Target, D,D-heptose 1,7-bisphosphate phosphatase: MGEMQAVFIDRDGTLGGTGHFIHPRDFTLYPRALEAIALLKGSGLRIFAFTNQHRIARGEAAIEEFEEQFRTYGFDQAYICPHSSEAGCACRKPGIGMLLQAAAEHGLDLARCAVIGDVGDTDMIAAHRAGALKILVRTGWGEGSLTEFKHRWPDIEPDYIAAEIWEAARYLINR

Starting minibinder: GPERIRRSVDRALREAVPGLADRIDAFIAALEQAPLKAYYDIGEDFYDEVRANAKLTPEQEKKFDHVMWVFFRLVESQ

This is the structural model for those sequences.
């Protein structure tokens, strides 16, 4: 088991907000989310965002607004799928195109990466397909993913279930 | 199907945010006039309008967010 190289962190429902789309200008982080990012960076991990943001295709937000938001939070890079669900793109979760792109660009072994997210049938499926460590947070849609929508990812279990992003960060640095 | 999705979200919204009956009526009517592929966008416009303009308590916000999340997941699974 080699050292962990990077962590991919979802935005909506994981770092802040409600789990639904919120424009970057209105987005509010959960308590200790910035502390969690700082803790992960201080441990030597690369920190990447990976998020589906189809409102970009609707012209309701610009990709640059998300990129600046994540840069401000201290992320090393953001991987953002701007497409509608019907576009058939390679990047939208639960597809792994964003994870594969990050691996190619940063020389990552995805088996030595972690994914932190709140949605079982996107974040956890993508992590599973990529062979990455699966951390589910209960914020946003995490509780619903574990209960009423567990049937959407029935053969996948998180490697860890955290109450929120701070606990997820603590788990990751202490494993 | 579409009618089952409409009935489900209609019932859940009236339980979660009973004071929004007129908005709920307009939302359901918009879904009834639209193909299923438009439901996601219609739902997002409704969600944005309610969260921007309706005066929901924090408890109602949580219930509303949950109902709309269920709706979006059902629509995407079609």
């Amino acid at each position: 088991m080699g050292e962990m190289q990077a962590v991919f962190i979802d935005r909506d429902g994981t770092l802040g907000g409600t789990g639904h789309f919120i424009h970057p200008r209105d987005f509010t982080l959960y308590p200790r989310a910035l502390e969690a990012i700082a803790l992960l960076k201080g441990s030597g991990l690369r920190i990447f965002a990976f998020t589906n943001q189809h409102r970009i295709a609707r012209g309701e937000a610009a990709i640059e607004e998300f990129e600046e938001q994540f840069r401000t939070y201290g992320f090393d890079q953001a991987y953002i799928c701007p497409h509608s669900s019907e576009a058939g793109c390679a990047c939208r979760k639960p597809g792994i195109g964003m994870l594969l792109q990050a691996a190619a660009e940063h020389g990552l072994d995805l088996a030595r990466c972690a994914v932190i997210g709140d949605v079982g049938d996107t974040d956890m499926i993508a992590a599973h397909r990529a062979g990455a460590l699966k951390i589910l947070v209960r914020t946003g849609w995490g509780e619903g993913s574990l209960t009423e929508f567990k049937h959407r990812w029935p053969d996948i279990e998180p490697d860890y279930i955290a109450a929120e992003i701070w606990e997820a960060a603590r788990y990751l640095i202490n494993r | 199907g579409p009618e089952r999705i409409r009935r489900s979200v209609d019932r859940a919204l009236r339980e979660a945010v009973p004071g929004l009956a007129d908005r709920i009526d307009a939302f359901i009517a918009a879904l009834e006039q639209a193909p299923l592929k438009a439901y996601y966008d219609i739902g997002e416009d409704f969600y944005d309008e309610v969260r921007a303009n309706a005066k929901l308590t924090p408890e109602q916000e949580k219930k509303f967010d949950h109902v709309m999340w269920v709706f979006f997941r059902l629509v995407e699974s079609q």

All complexes described here are modelled, and all binding outcomes are predicted from them rather than measured.

## Variant 1

In a word, the predicted binding of p.Asp41His + p.Asp65Pro is worse than that of the starting design, which remains the incumbent. Binder Asp41 (helix 3) forms a salt bridge with target Arg58, while Asp65 (helix 4) rests against target Thr18 and His20, with a backbone hydrogen bond to the latter. The variant cannot be placed reliably. A lost charge pair or a proline-distorted helix could be responsible.

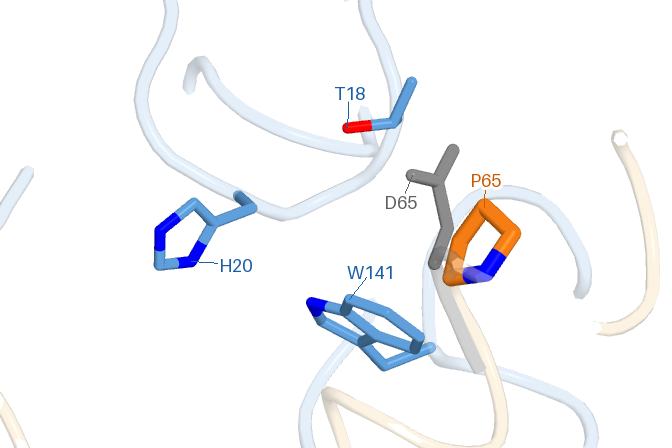
Edit p.Asp65Pro, with the old side chain in gray, the new one in orange, and target Thr18, His20 and Trp141 in blue. Dashes in these pictures mark polar contacts in a single prediction; the text counts only contacts that most of the models share.

## Variant 2

Introducing p.Glu44Ala into the binder lowers its predicted affinity. In the incumbent, this helix 3 glutamate hydrogen-bonds to target His54 and forms salt bridges with target Arg55 and Arg58. Alanine's methyl group can do neither, which probably explains the decline, although the variant's binding mode is uncertain.

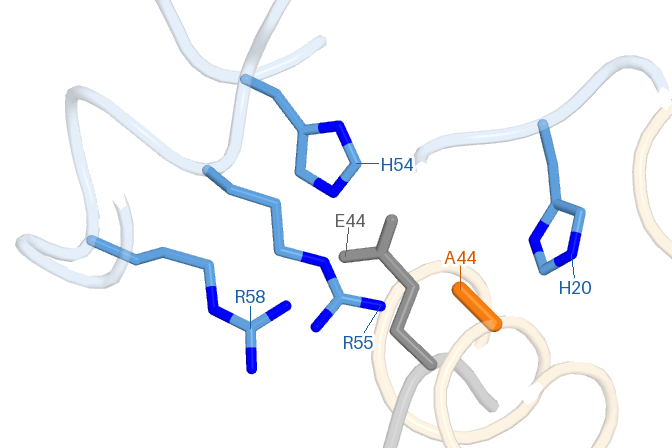
Edit p.Glu44Ala with target His20, His54, Arg55 and Arg58.

## Variant 3

No appreciable effect on affinity is expected from p.His66Arg, and the incumbent stands. On binder helix 4, a hydrogen bond to target Glu148 becomes a salt bridge, and the arginine also lies against target Trp141. These gains may be offset by the cost of ordering a long, flexible side chain.

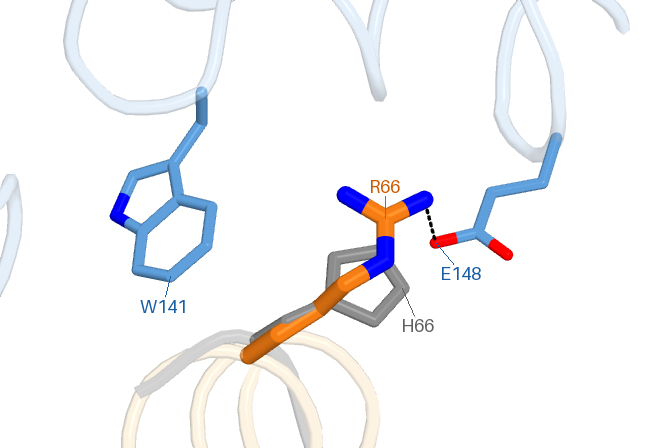
Edit p.His66Arg with target Trp141 and Glu148.

## Variant 4

The one-word prediction for p.Glu44Asp + p.Asp48Ala is worse. Both original helix 3 residues pair with target Arg55, and the model finds no dependable arrangement once they are replaced. Aspartate keeps the charge at position 44 but shortens its reach, while alanine removes the charge at 48. Either could weaken the pairing.

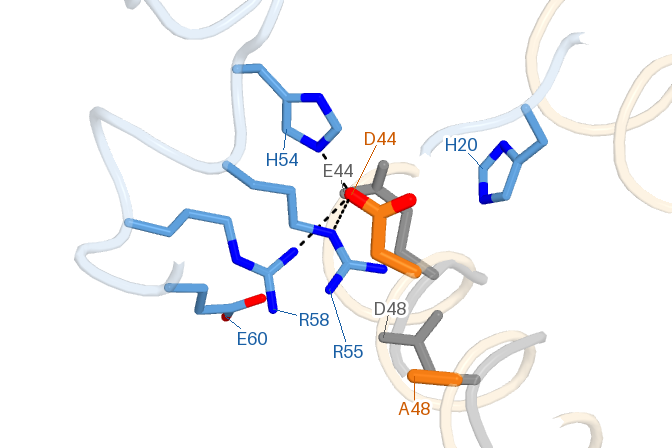
Edits p.Glu44Asp + p.Asp48Ala with target His20, His54, Arg55, Arg58 and Glu60.

## Variant 5

Introducing p.Tyr47His keeps predicted affinity about level, and the edit is not retained. Either ring on binder helix 3 sits against target His20, suggesting that the smaller one suffices. Binder Asp65 loses its contacts with that histidine at no evident net cost.

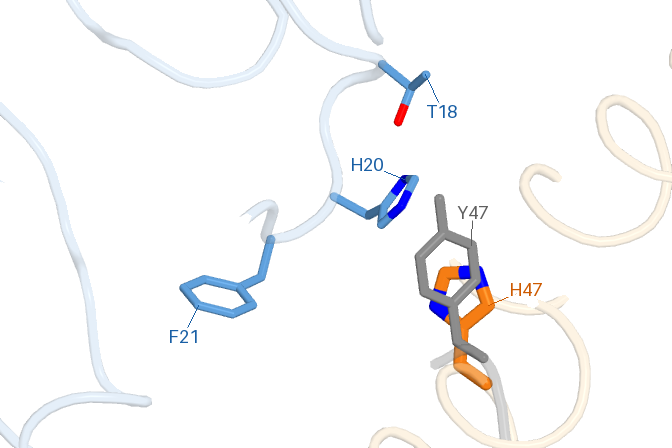
Edit p.Tyr47His with target Thr18, His20 and Phe21.

## Variant 6

The computed effect of p.Glu44Lys + p.Glu76Lys on affinity is strongly detrimental. In the incumbent, Glu44 pairs with target Arg55 and Arg58, and Glu76 (helix 4) with target Arg92. Lysines would plausibly turn attraction into repulsion at both sites, but the variant's placement is unreliable and the two contributions cannot be separated.

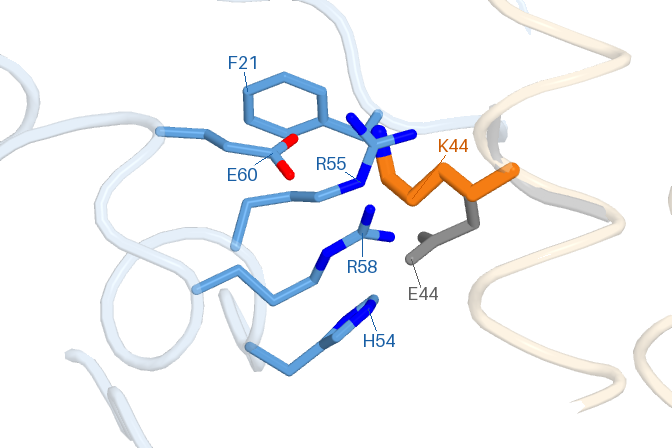
Edit p.Glu44Lys, laid onto the incumbent's pose, with target Phe21, His54, Arg55, Arg58 and Glu60.

## Variant 7

In a word, p.Leu74Ile + p.Glu76Gln is predicted to be neutral, and neither edit is kept. Binder position 74, on helix 4, only grazes target Arg152 with either side chain. Gln76 reduces the salt bridge with target Arg92 to a marginal contact, which suggests that this charge pair contributes little.

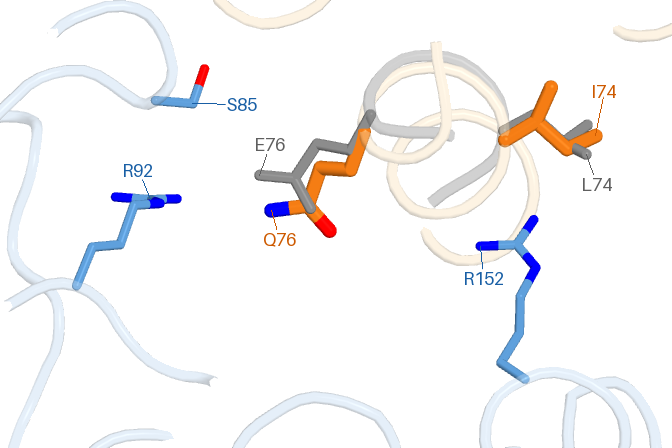
Edits p.Leu74Ile + p.Glu76Gln with target Ser85, Arg92 and Arg152.

## Variant 8

Introducing p.Arg73Phe lowers the binder's modelled affinity. From helix 4, Arg73 engages three target residues: Asp121 by a salt bridge, Phe149 by packing and Arg152 by a backbone hydrogen bond. The variant yields no trustworthy complex. Phenylalanine offers bulk without charge, so losing the salt bridge is a likely cause.

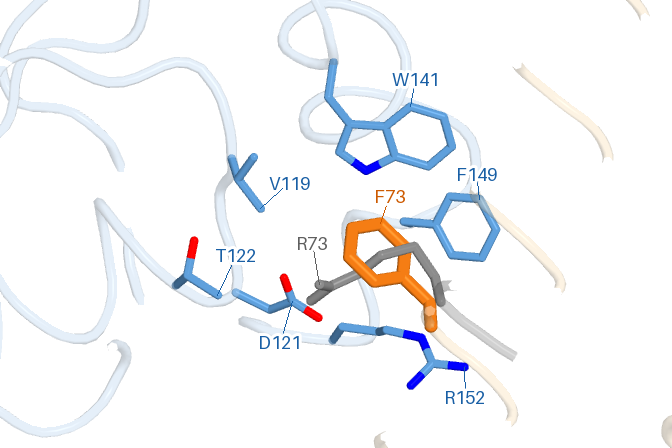
Edit p.Arg73Phe with target Asp121, Trp141, Phe149 and Arg152.

## Variant 9

The predicted effect of p.Tyr40Lys on affinity is strongly beneficial, and this variant becomes the incumbent. Like the tyrosine, the lysine on helix 3 lies against target His54, but it also brings a positive charge near target Arg92. Elsewhere, binder Leu74 gains contact with target Phe149. These contacts do not explain so large an improvement.

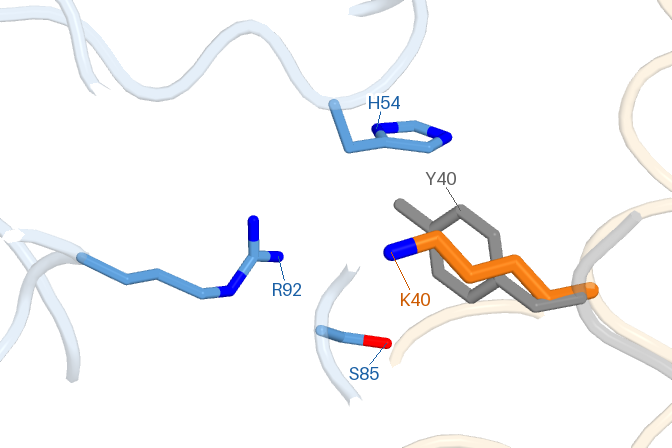
Edit p.Tyr40Lys with target His54, Ser85 and Arg92.

## Variant 10

In brief, predicted binding with p.Asp48Leu is far worse. Binder Asp48 forms a salt bridge with target Arg55, despite lying near the like-charged target Glu60. Leucine merely brushes target Phe21, Ile22 and Arg55, and binder Glu44 and Asp65 lose packing against target His54 and His20, respectively. Such slight hydrophobic contact apparently cannot replace the charge pair.

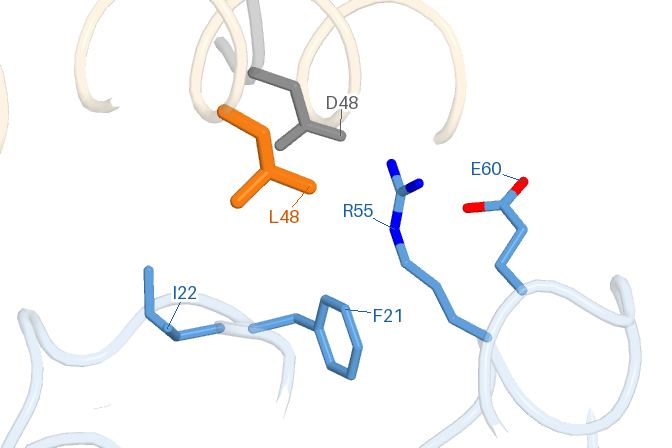
Edit p.Asp48Leu with target Phe21, Ile22, Arg55 and Glu60.

## Variant 11

Introducing p.Asp41Arg + p.Asp65Asn raises predicted affinity, and both edits join Lys40 in the incumbent. Binder Asn65 preserves the aspartate's contacts with target Thr18 and His20. Arg41 still lies against target Arg58, but now as a like charge. Binder Asp45 loses both its bridge to that arginine and its unfavorable proximity to target Glu60. The contacts offer no clear reason for the gain, and neither edit can be credited alone.

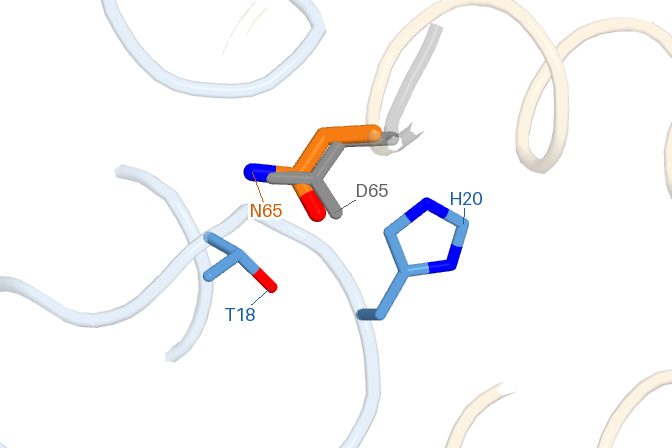
Edit p.Asp65Asn with target Thr18 and His20.

## Variant 12

The expected effect of p.Glu44Leu on affinity is strongly detrimental. Leucine cannot reproduce the glutamate's hydrogen bond to target His54 or its bridges to target Arg55 and Arg58, and the binder's position becomes uncertain. As with alanine, a nonpolar side chain seems poorly suited to this basic patch.

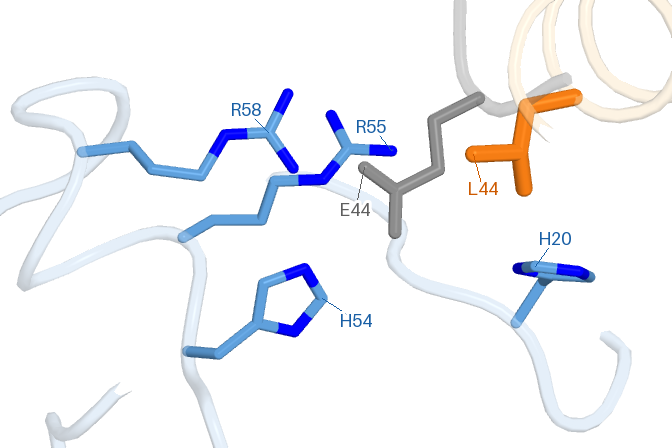
Edit p.Glu44Leu with target His20, His54, Arg55 and Arg58.

## Variant 13

Summed up briefly, the prediction for p.Glu44His is far worse. The histidine fits against target His54 and Arg55 and hydrogen-bonds to target Arg58, but the glutamate's salt bridges are gone. Binder Lys40 also shifts from target His54 to Ser85. Polar contact without negative charge thus appears insufficient at position 44.

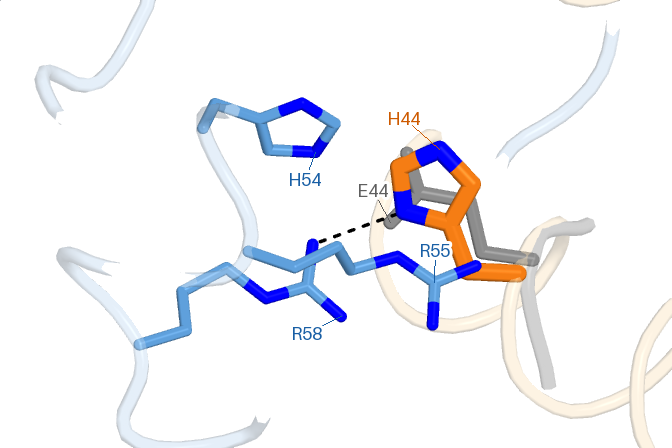
Edit p.Glu44His with target His54, Arg55 and Arg58.

## Variant 14

Introducing p.Val70Lys leaves computed affinity about the same, so the incumbent is unchanged. Val70, on helix 4, contacts target Trp141 and Phe149. Lysine keeps the latter contact, presumably through its aliphatic stem, and pairs with target Glu148. Further contacts appear, including a hydrogen bond from binder Ser77 to target Arg152, but bring no net advantage.

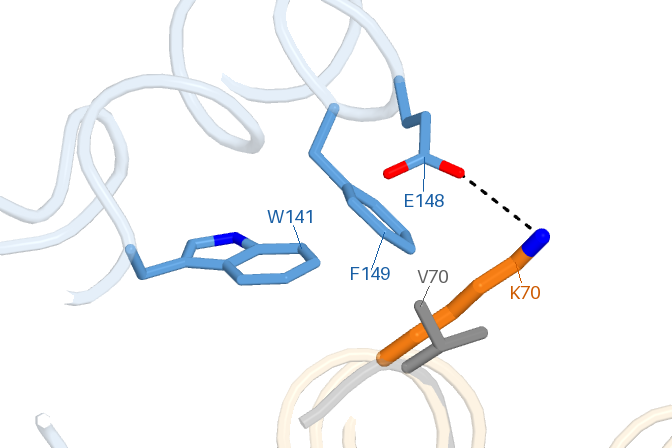
Edit p.Val70Lys with target Trp141, Glu148 and Phe149.

## Variant 15

The modelled effect of p.Asn65Leu on affinity is detrimental. Leucine retains the contacts with target Thr18 and His20, including the backbone hydrogen bond. Binder His66 and Trp69 lose packing against target Trp141 and His20, respectively, while binder Tyr47 gains a hydrogen bond to the backbone of target Phe21. The site may prefer a small polar residue, although the contacts leave the cause open.

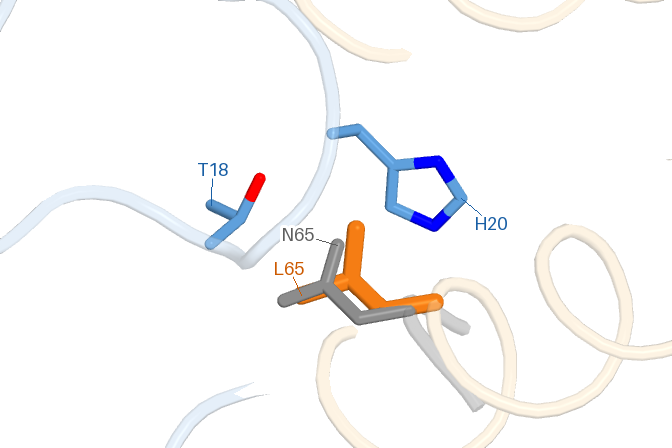
Edit p.Asn65Leu with target Thr18 and His20.

## Variant 16

In a word, predicted binding with p.Phe72His is better, and the edit enters the incumbent. Phe72, on helix 4, rests against target His20, whereas the new histidine scarcely reaches it. Binder His66 and Trp69 lose the same packing as in variant 15. Meanwhile, binder Lys40 gains a hydrogen bond to target Ser85, and binder Arg41 a salt bridge with target Glu60, so the benefit may be indirect.

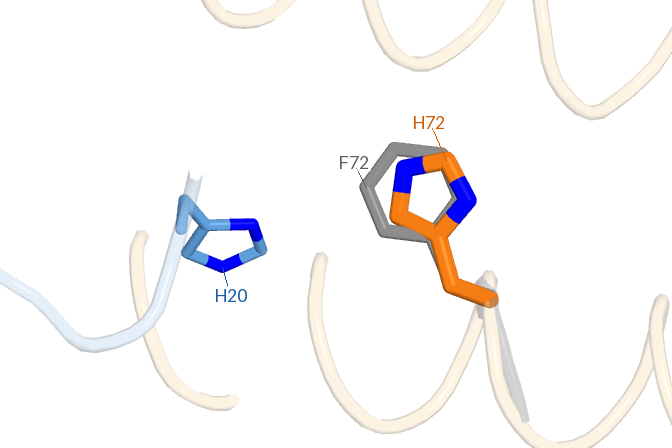
Edit p.Phe72His with target His20.

## Final design and target preferences

The best design overall carries p.Tyr40Lys + p.Asp41Arg + p.Asp65Asn + p.Phe72His. Its interface is modelled with confidence, and it is predicted to bind far better than the start.

Final sequence: GPERIRRSVDRALREAVPGLADRIDAFIAALEQAPLKAYKRIGEDFYDEVRANAKLTPEQEKKFNHVMWVFHRLVESQ

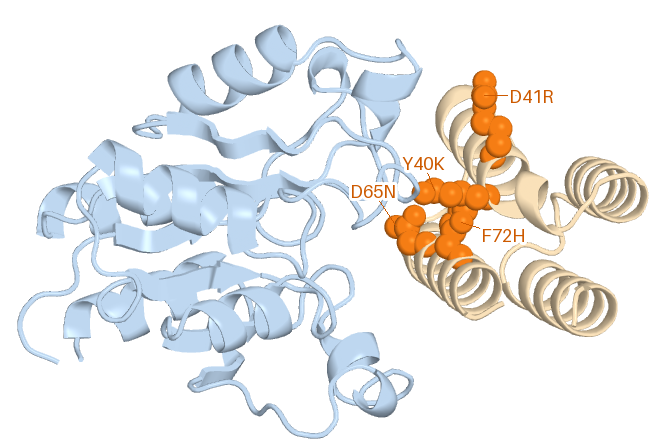
The final complex, with the target in pale blue, the binder in pale orange and side chains that differ from the start as orange spheres.

On binder helix 3, the predictions favor two carboxylates: Glu44 facing target His54, Arg55 and Arg58, and Asp48 sharing target Arg55. They also strongly favor lysine over tyrosine at binder position 40, and accept tyrosine or histidine at 47.

On helix 4, they favor Arg73 reaching target Asp121, and histidine over phenylalanine at 72. Asn65 is preferred to leucine, but its advantage over aspartate is seen only together with Arg41. Binder Trp69 contacts target His20 and Trp141, though its importance is untested. Binder positions 66, 70, 74 and 76 tolerate some substitution without gain.

The changes to avoid, on these predictions, are removing the negative charge at binder position 44 or 48, and placing a hydrophobic side chain such as leucine at 65 or phenylalanine at 73.